Interviewer: The target is ribonuclease H from Bilateria, possibly a single domain of it, with this sequence: MGEYVVVYTDGCCCGNGRRRARAGIGVYWGPGHPLNVGMRLPGRQTNQRAEIHAACKAIAQARAQNITKLALYTDSMFTINGITSWVQGWKENGWRTSTGKAVTNKEDFMELDRLVQGVDVRWVLRAEKPGNSGAARPACQEQLKLLVLETRLLCLWKS

The starting minibinder reads: MTRRERARALVREARAVIRRYAPLGGPGDPYLDRLLDELGNHAQDVENLVENVPDSPMADAYMDELMAKMEALIVAIEARAAELQQ

Here is the predicted structure of the unmutated complex.
């Protein structure tokens, strides 16, 4: 693990079913790191897209920094299962469901799949509920959520 | 009932719960608001699994986990809504 660079990602979406949905992504490389980012999710505002694109942003940043081995922490089992298990089958069947419709999130997973081709990514599921994990992990998750919230508030001010 | 039928029924129930209690969230109660968001997010994930992902032991286990979380959220939402409407 010492040769893998660590990054934490998160996506969030609020207002499902009650207000205009708003989603954001966060990427956390460490305290004060210049690559730390919280930003509004581009395009369709859903939680699943936010989680996928948070990973995309982290991997794109890693590639720009010539990082070739990345340990990516996410709380999105949907993203992990998609990229590690489902994408392979979808590529083989033309990205279609059994009824012939295009898979939901096709374009999002295609982008993630493209980005991972240049980086050895180790996917690590981080706990949504901090249990007995080390104190540094809960602190990192808390900082990531603050970055995502901050960006959503900035988007609200500009709207 | 099959897993997919149970999942679809639970997604419908979750969305009905969200519609019923959304007016009590927001400025009225940020805690309830967060529970409604979590339920909506899990319902969307379950619906995506049902529609896009072939059956497999891994997908089935993940769907069961999400459905259990949804059931717990519905109980919590109804309890909080009852408190707010006293």
């Amino acid at each position: 693990m010492g040769e893998y660079v660590v990054v934490y990602t998160d996506g969030c979406c609020c207002g499902n079913g009650r207000r205009r949905a708003r989603a954001g992504i966060g990427v956390y490389w460490g305290p004060g790191h210049p690559l730390n980012v919280g930003m509004r999710l581009p395009g369709r505002q859903t939680n699943q897209r936010a989680e996928i694109h948070a990973a995309c942003k982290a991997i794109a940043q890693a590639r720009a920094q010539n990082i070739t081995k990345l340990a990516l922490y996410t709380d999105s089992m949907f993203t992990i299962n998609g990229i590690t298990s489902w994408v392979q089958g979808w590529k083989e069947n033309g990205w279609r469901t059994s009824t012939g419709k295009a898979v939901t999130n096709k374009e999002d997973f295609m982008e993630l799949d493209r980005l991972v081709q240049g980086v050895d990514v180790r996917w690590v599921l981080r706990a949504e509920k901090p249990g007995n994990s080390g104190a540094a992990r809960p602190a990192c998750q808390e900082q990531l959520k603050l970055l995502v919230l901050e960006t959503r508030l900035l988007c609200l001010w500009k709207s | 009932m099959t897993r997919r039928e149970r999942a679809r029924a639970l997604v419908r129930e979750a969305r009905a719960v969200i519609r019923r209690y959304a007016p009590l969230g927001g400025p009225g109660d940020p805690y309830l608001d967060r529970l409604l968001d979590e339920l909506g997010n899990h319902a969307q994930d379950v619906e995506n699994l049902v529609e896009n992902v072939p059956d497999s032991p891994m997908a089935d286990a993940y769907m069961d986990e999400l459905m259990a979380k949804m059931e717990a959220l519905i109980v919590a939402i109804e309890a909080r809504a009852a408190e707010l409407q006293q």

Designer: Every structure and outcome here is computed, so any statement about binding is a prediction and not a measurement.

Interviewer: The first trial is D37H, in the binder's second helix. Asp37 packs against the target's Cys14, hydrogen-bonds to the backbone of Gly15 and forms a salt bridge with Arg18. What happens?

Designer: Computed binding drops sharply, and the starting design stays. The model cannot place this variant reliably, so there are no new contacts to read. Histidine is bulkier and lacks the negative charge, which probably makes it a poor substitute beside this loop.

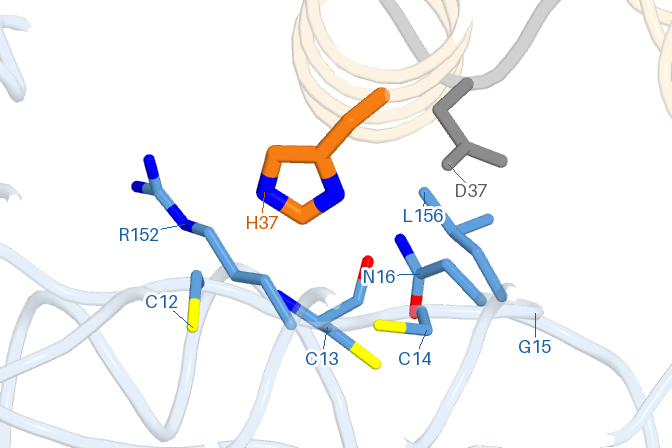
D37H near target residues Cys14, Gly15, Asn16 and Arg152, with the old side chain gray, the new one orange and the target's residues blue. Only one of the repeated predictions is pictured each time, with dashes for its possible hydrogen bonds; the text counts only contacts that most of the models share.

Interviewer: What about Y62F, in the third helix? Tyr62 lies against the target's Met77, Phe78 and Trp86, and hydrogen-bonds to the backbone of Phe78.

Designer: It outperforms the start in silico and becomes the best design so far. Phe62 keeps all three packing partners and gives up the hydrogen bond. This patch is hydrophobic, so burying a hydroxyl may cost more than that bond repays.

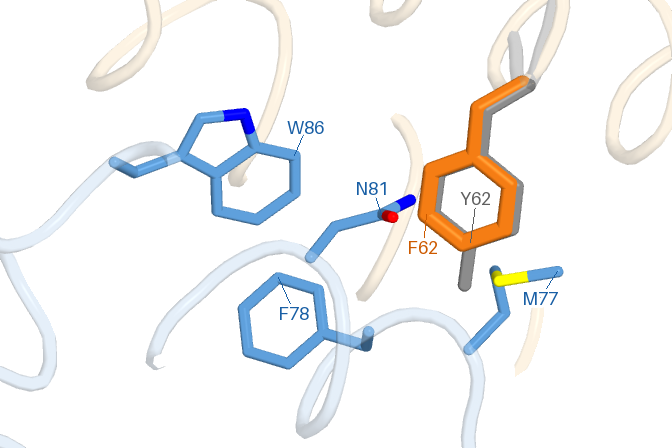
Y62F with the target's Met77, Phe78, Asn81 and Trp86.

Interviewer: E51D shortens a second-helix side chain that only grazes the target's Thr97. Does that register?

Designer: The ranking is essentially unchanged, and Glu51 stays. Aspartate brushes Thr97 just as lightly, which suggests that neither acid contributes much.

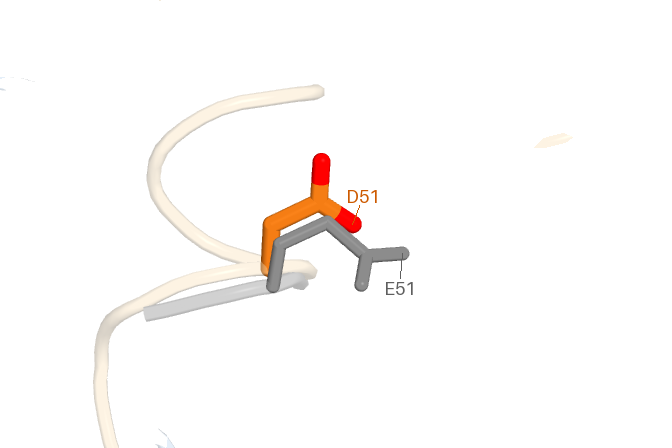
E51D, with no target residue near enough to be drawn.

Interviewer: M58G and F62W come together in the third helix. Met58 rests on the target's Asn81 and Trp86, and Phe62 on Met77, Phe78 and Trp86.

Designer: The pair ranks far lower and is dropped. No dependable complex is predicted. Glycine removes a packing side chain and tends to loosen helices, while tryptophan may be too large for the patch. Either could be responsible.

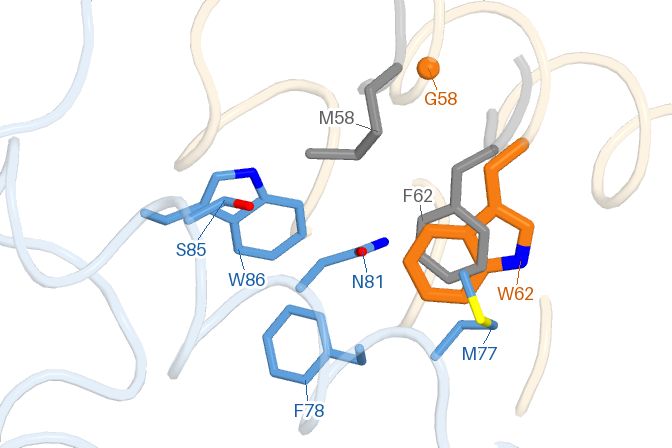
M58G and F62W with the target's Met77, Phe78, Asn81 and Trp86.

Interviewer: And D37P with D45H? In the best design so far, Asp37 meets the target's Cys14 and Gly15 and pairs with both Arg18 and Arg152. Asp45, also in the second helix, hydrogen-bonds to the target's Gln48 and touches Phe78.

Designer: This variant is much less likely to bind, by the model, and neither edit is kept. Its position on the target is uncertain. Proline removes the charge and disrupts helical hydrogen bonding, which could be enough, but I cannot separate its effect from the histidine's.

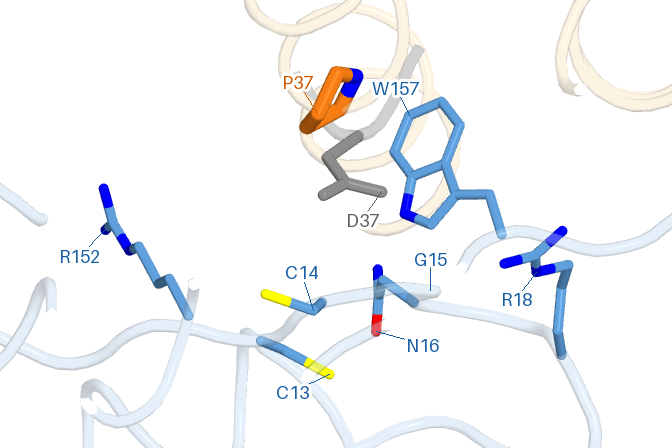
D37P with the target's Cys14, Gly15, Arg18 and Arg152.

Interviewer: I18Y is in the first helix, where Ile18 leans on the target's Arg18. How does it fare?

Designer: It ranks about level, so isoleucine remains. Tyrosine leans on the same arginine. Elsewhere, the binder's Asn52 gains packing against the target's Thr104, and Asp37 loses its salt bridge to Arg18. Those shifts may offset each other, or that one bridge may be dispensable.

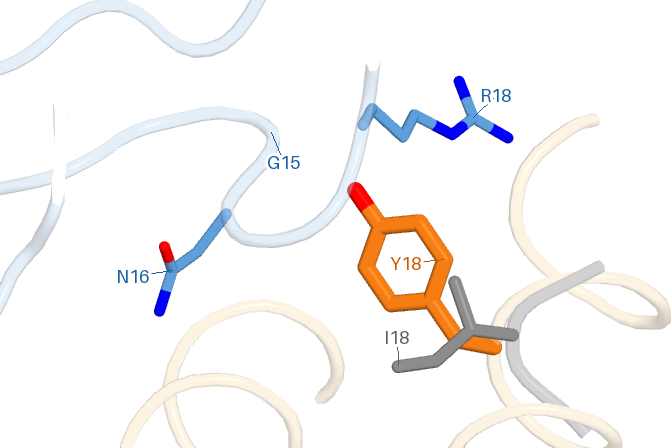
I18Y with the target's Gly15, Asn16 and Arg18.

Interviewer: D33N takes the charge off Asp33, a second-helix residue that also forms a salt bridge with the target's Arg18.

Designer: Computed binding holds about steady, and the edit is not adopted. Asn33 finds no lasting partner on the target. The bridge apparently adds little, perhaps because water competes well for such charged groups.

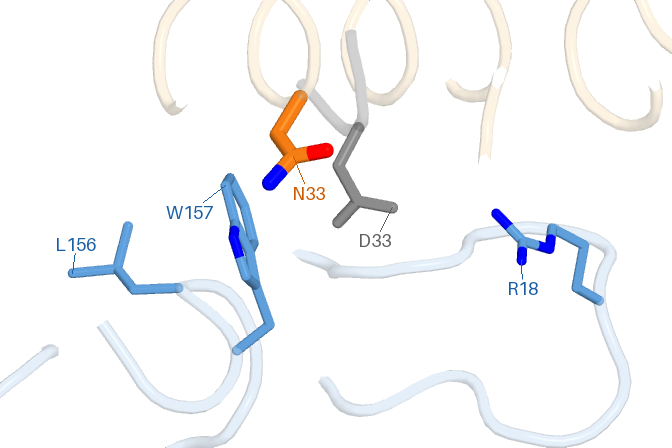
D33N with the target's Arg18, Leu156 and Trp157.

Interviewer: What does K69P do? Lys69, in the third helix, makes a salt bridge with the target's Glu128.

Designer: It underperforms in silico, so lysine stays. Pro69 has no consistent contact with the target. The missing bridge may matter, but proline could also distort the helix that carries Phe62.

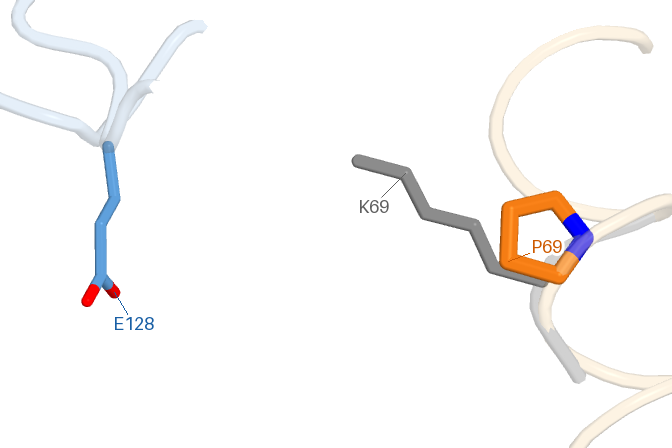
K69P with the target's Glu128.

Interviewer: N52D sits late in the second helix. Asn52 packs against the target's Thr97 and Val103 and hydrogen-bonds to both the side chain and backbone of Thr104. Its own backbone bonds to Trp90.

Designer: This one ranks higher and is now the best design so far. Asp52 retains all those contacts and adds packing against Thr104. The binder's Asn48 also settles against Thr104, while its Gln44 loses a hydrogen bond to the target's Asn16. A carboxylate is a strong hydrogen-bond acceptor, so it plausibly suits the threonine's hydroxyl and backbone NH better than an amide does.

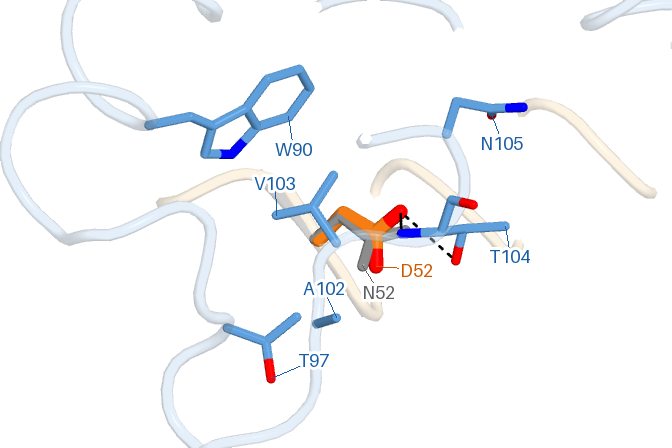
N52D with the target's Trp90, Thr97, Val103 and Thr104.

Interviewer: Take D37K with D45E. Asp37 contacts the target's Cys14, Gly15, Arg18 and Arg152, and Asp45 contacts its Gln48 and Phe78.

Designer: The combination underperforms by a wide margin in silico and is discarded. Lys37 puts a positive charge near Arg152. Glu45 packs against Gln48 and Phe78 without the hydrogen bond. The binder's Gln44 also loses its backbone bond to Gln48, and its Asn48 no longer packs against Thr104. Repulsion is a likely contributor, though both edits could hurt. Every replacement of Asp37 so far removes the negative charge, and each accompanies a steep fall.

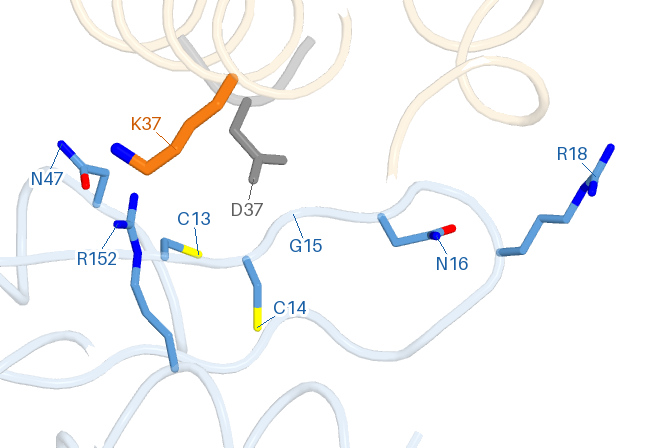
D37K with the target's Cys14, Gly15, Arg18 and Arg152.

Interviewer: V53I adds a methyl group in the loop after the second helix, where Val53 sits against the target's Trp86. What is the result?

Designer: Computed binding goes down, and valine is retained. Ile53 reaches Trp90 as well as Trp86, and the binder's Asn41 gains a hydrogen bond to the target's Asn47. However, Asp52 loses its backbone bond to Trp90. The extra bulk may nudge that neighbor out of position, costing more than the new contacts supply.

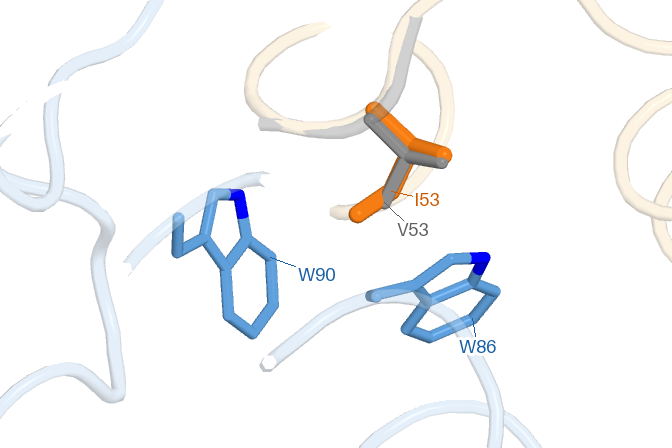
V53I with the target's Trp86 and Trp90.

Interviewer: And R34G? Arg34, in the second helix, has no regular contact with the target.

Designer: The design is about as likely to bind as before, by the model, and Arg34 stays. Glycine makes no lasting contact either, although the backbone of neighboring Asp33 picks up a hydrogen bond to the target's Arg18. This side chain seems unimportant to the interface.

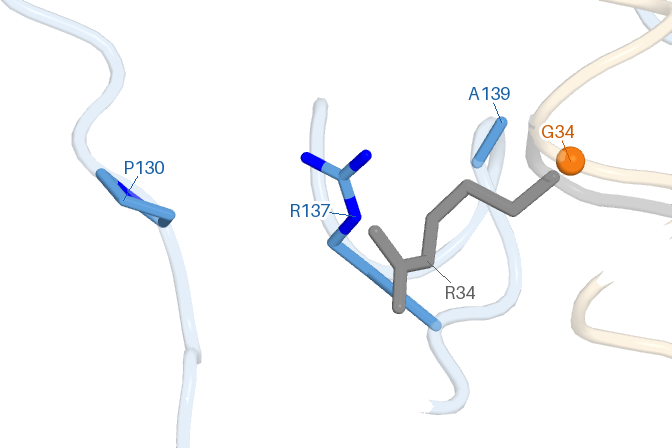
R34G with the target's Pro130, Arg137 and Ala139.

Interviewer: G40A and N48S both change the second helix. Gly40 scarcely reaches the target's Asn16. The binder's Asn48 packs against the target's Phe78 and Thr104 and hydrogen-bonds to Asn105.

Designer: Together they rank higher, and both carry forward in the best design so far. Ala40 now packs against Asn16. Ser48 keeps Phe78, lets go of Thr104 and Asn105, and hydrogen-bonds to the target's Gln48. Alanine may fill a small gap and steady the helix, and serine may fit its polar partner better. Neither is tried alone, so the gain belongs to the pair.

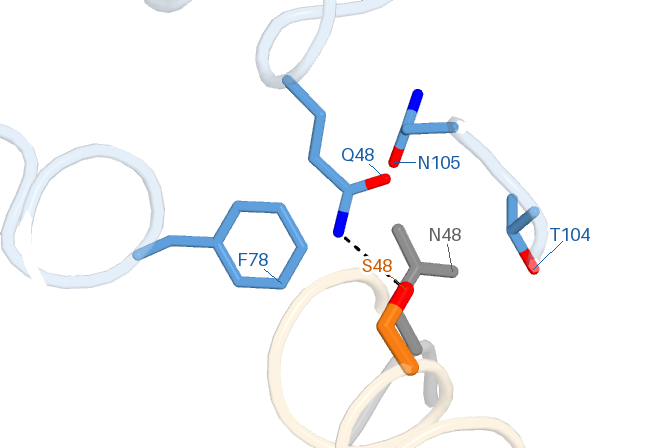
N48S with the target's Gln48, Phe78, Thr104 and Asn105.

Interviewer: How about Q44L with L49F, in the same helix? Here Gln44 hydrogen-bonds to the target's Asn16 and, through its backbone, to Gln48. Leu49 rests against Trp86.

Designer: They rank far below the best design so far and are set aside. Leu44 only skims Asn16 and Gln48, with both hydrogen bonds gone. Phe49 still meets Trp86, and Ser48 gains packing against the target's Thr104. Leucine probably suits these polar partners poorly, but the larger ring could also be shifting the helix.

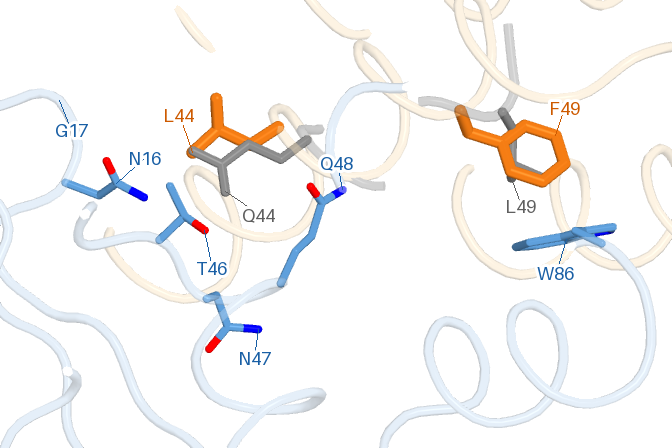
Q44L and L49F with the target's Asn16, Asn47, Gln48 and Trp86.

Interviewer: Consider D45N with E51R. Asp45 hydrogen-bonds to the target's Gln48 and touches Phe78, while Glu51 just brushes Thr97.

Designer: Computed binding hardly moves, and neither edit is kept. Asn45 preserves both contacts, hinting that hydrogen bonding matters more there than charge. Arg51 hydrogen-bonds to the target's Thr104 and the backbone of Ala102, and the binder's Lys69 regains its bridge to Glu128. These added contacts bring no net gain, and the structure does not show why.

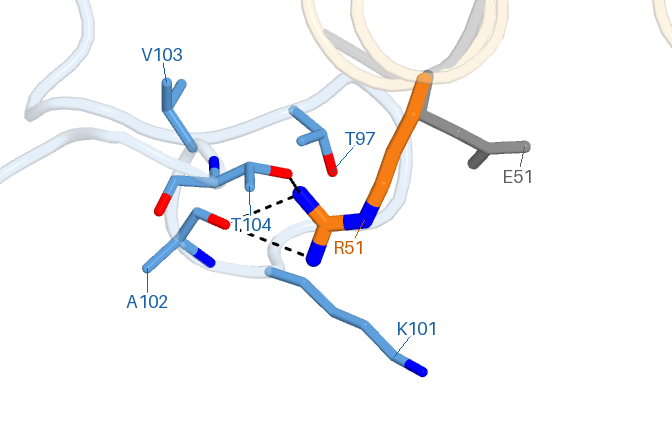
E51R with the target's Thr97, Ala102 and Thr104.

Interviewer: Which design comes out best overall?

Designer: The one carrying Y62F, N52D, G40A and N48S. It ranks far higher than the start, and its interface is predicted with confidence. Its sequence is: MTRRERARALVREARAVIRRYAPLGGPGDPYLDRLLDELANHAQDVESLVEDVPDSPMADAFMDELMAKMEALIVAIEARAAELQQ

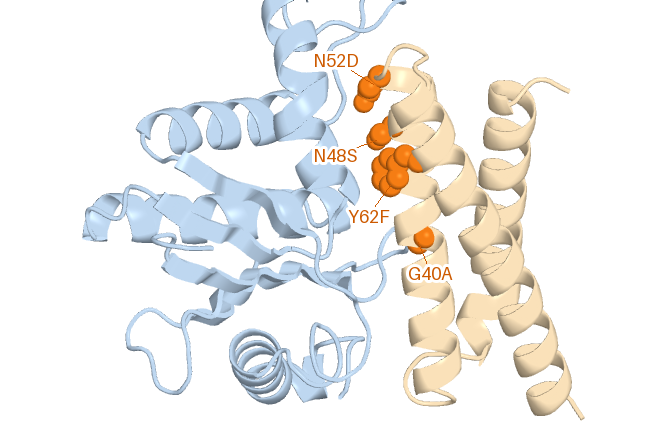
The whole final complex, with the target pale blue, the binder pale orange and the side chains that differ from the start as orange spheres.

Interviewer: So what does this target want from a binder?

Designer: The predictions favor a second helix with small acidic anchors. Asp37 binds the target's Cys14 to Arg18 loop, and Asp52 bonds to its Thr104 and Trp90. Between them, the binder's Asn41, Gln44, Asp45 and Ser48 offer hydrogen bonds to the target's Asn16 and Gln48, with Ala40 packed against Asn16. The support for alanine and serine is joint.

The target's Met77, Phe78 and Trp86 appear to prefer nonpolar side chains of fitting size: phenylalanine over tyrosine at binder position 62, and valine over isoleucine at 53, alongside Leu49. Binder positions 18, 33, 34 and 51 tolerate the changes tried.

The predictions argue against replacing Asp37, putting proline in these helices and crowding position 53. With less certainty, because those edits come in pairs, they also discourage stripping Met58, enlarging Leu49 or Phe62, and making position 44 hydrophobic.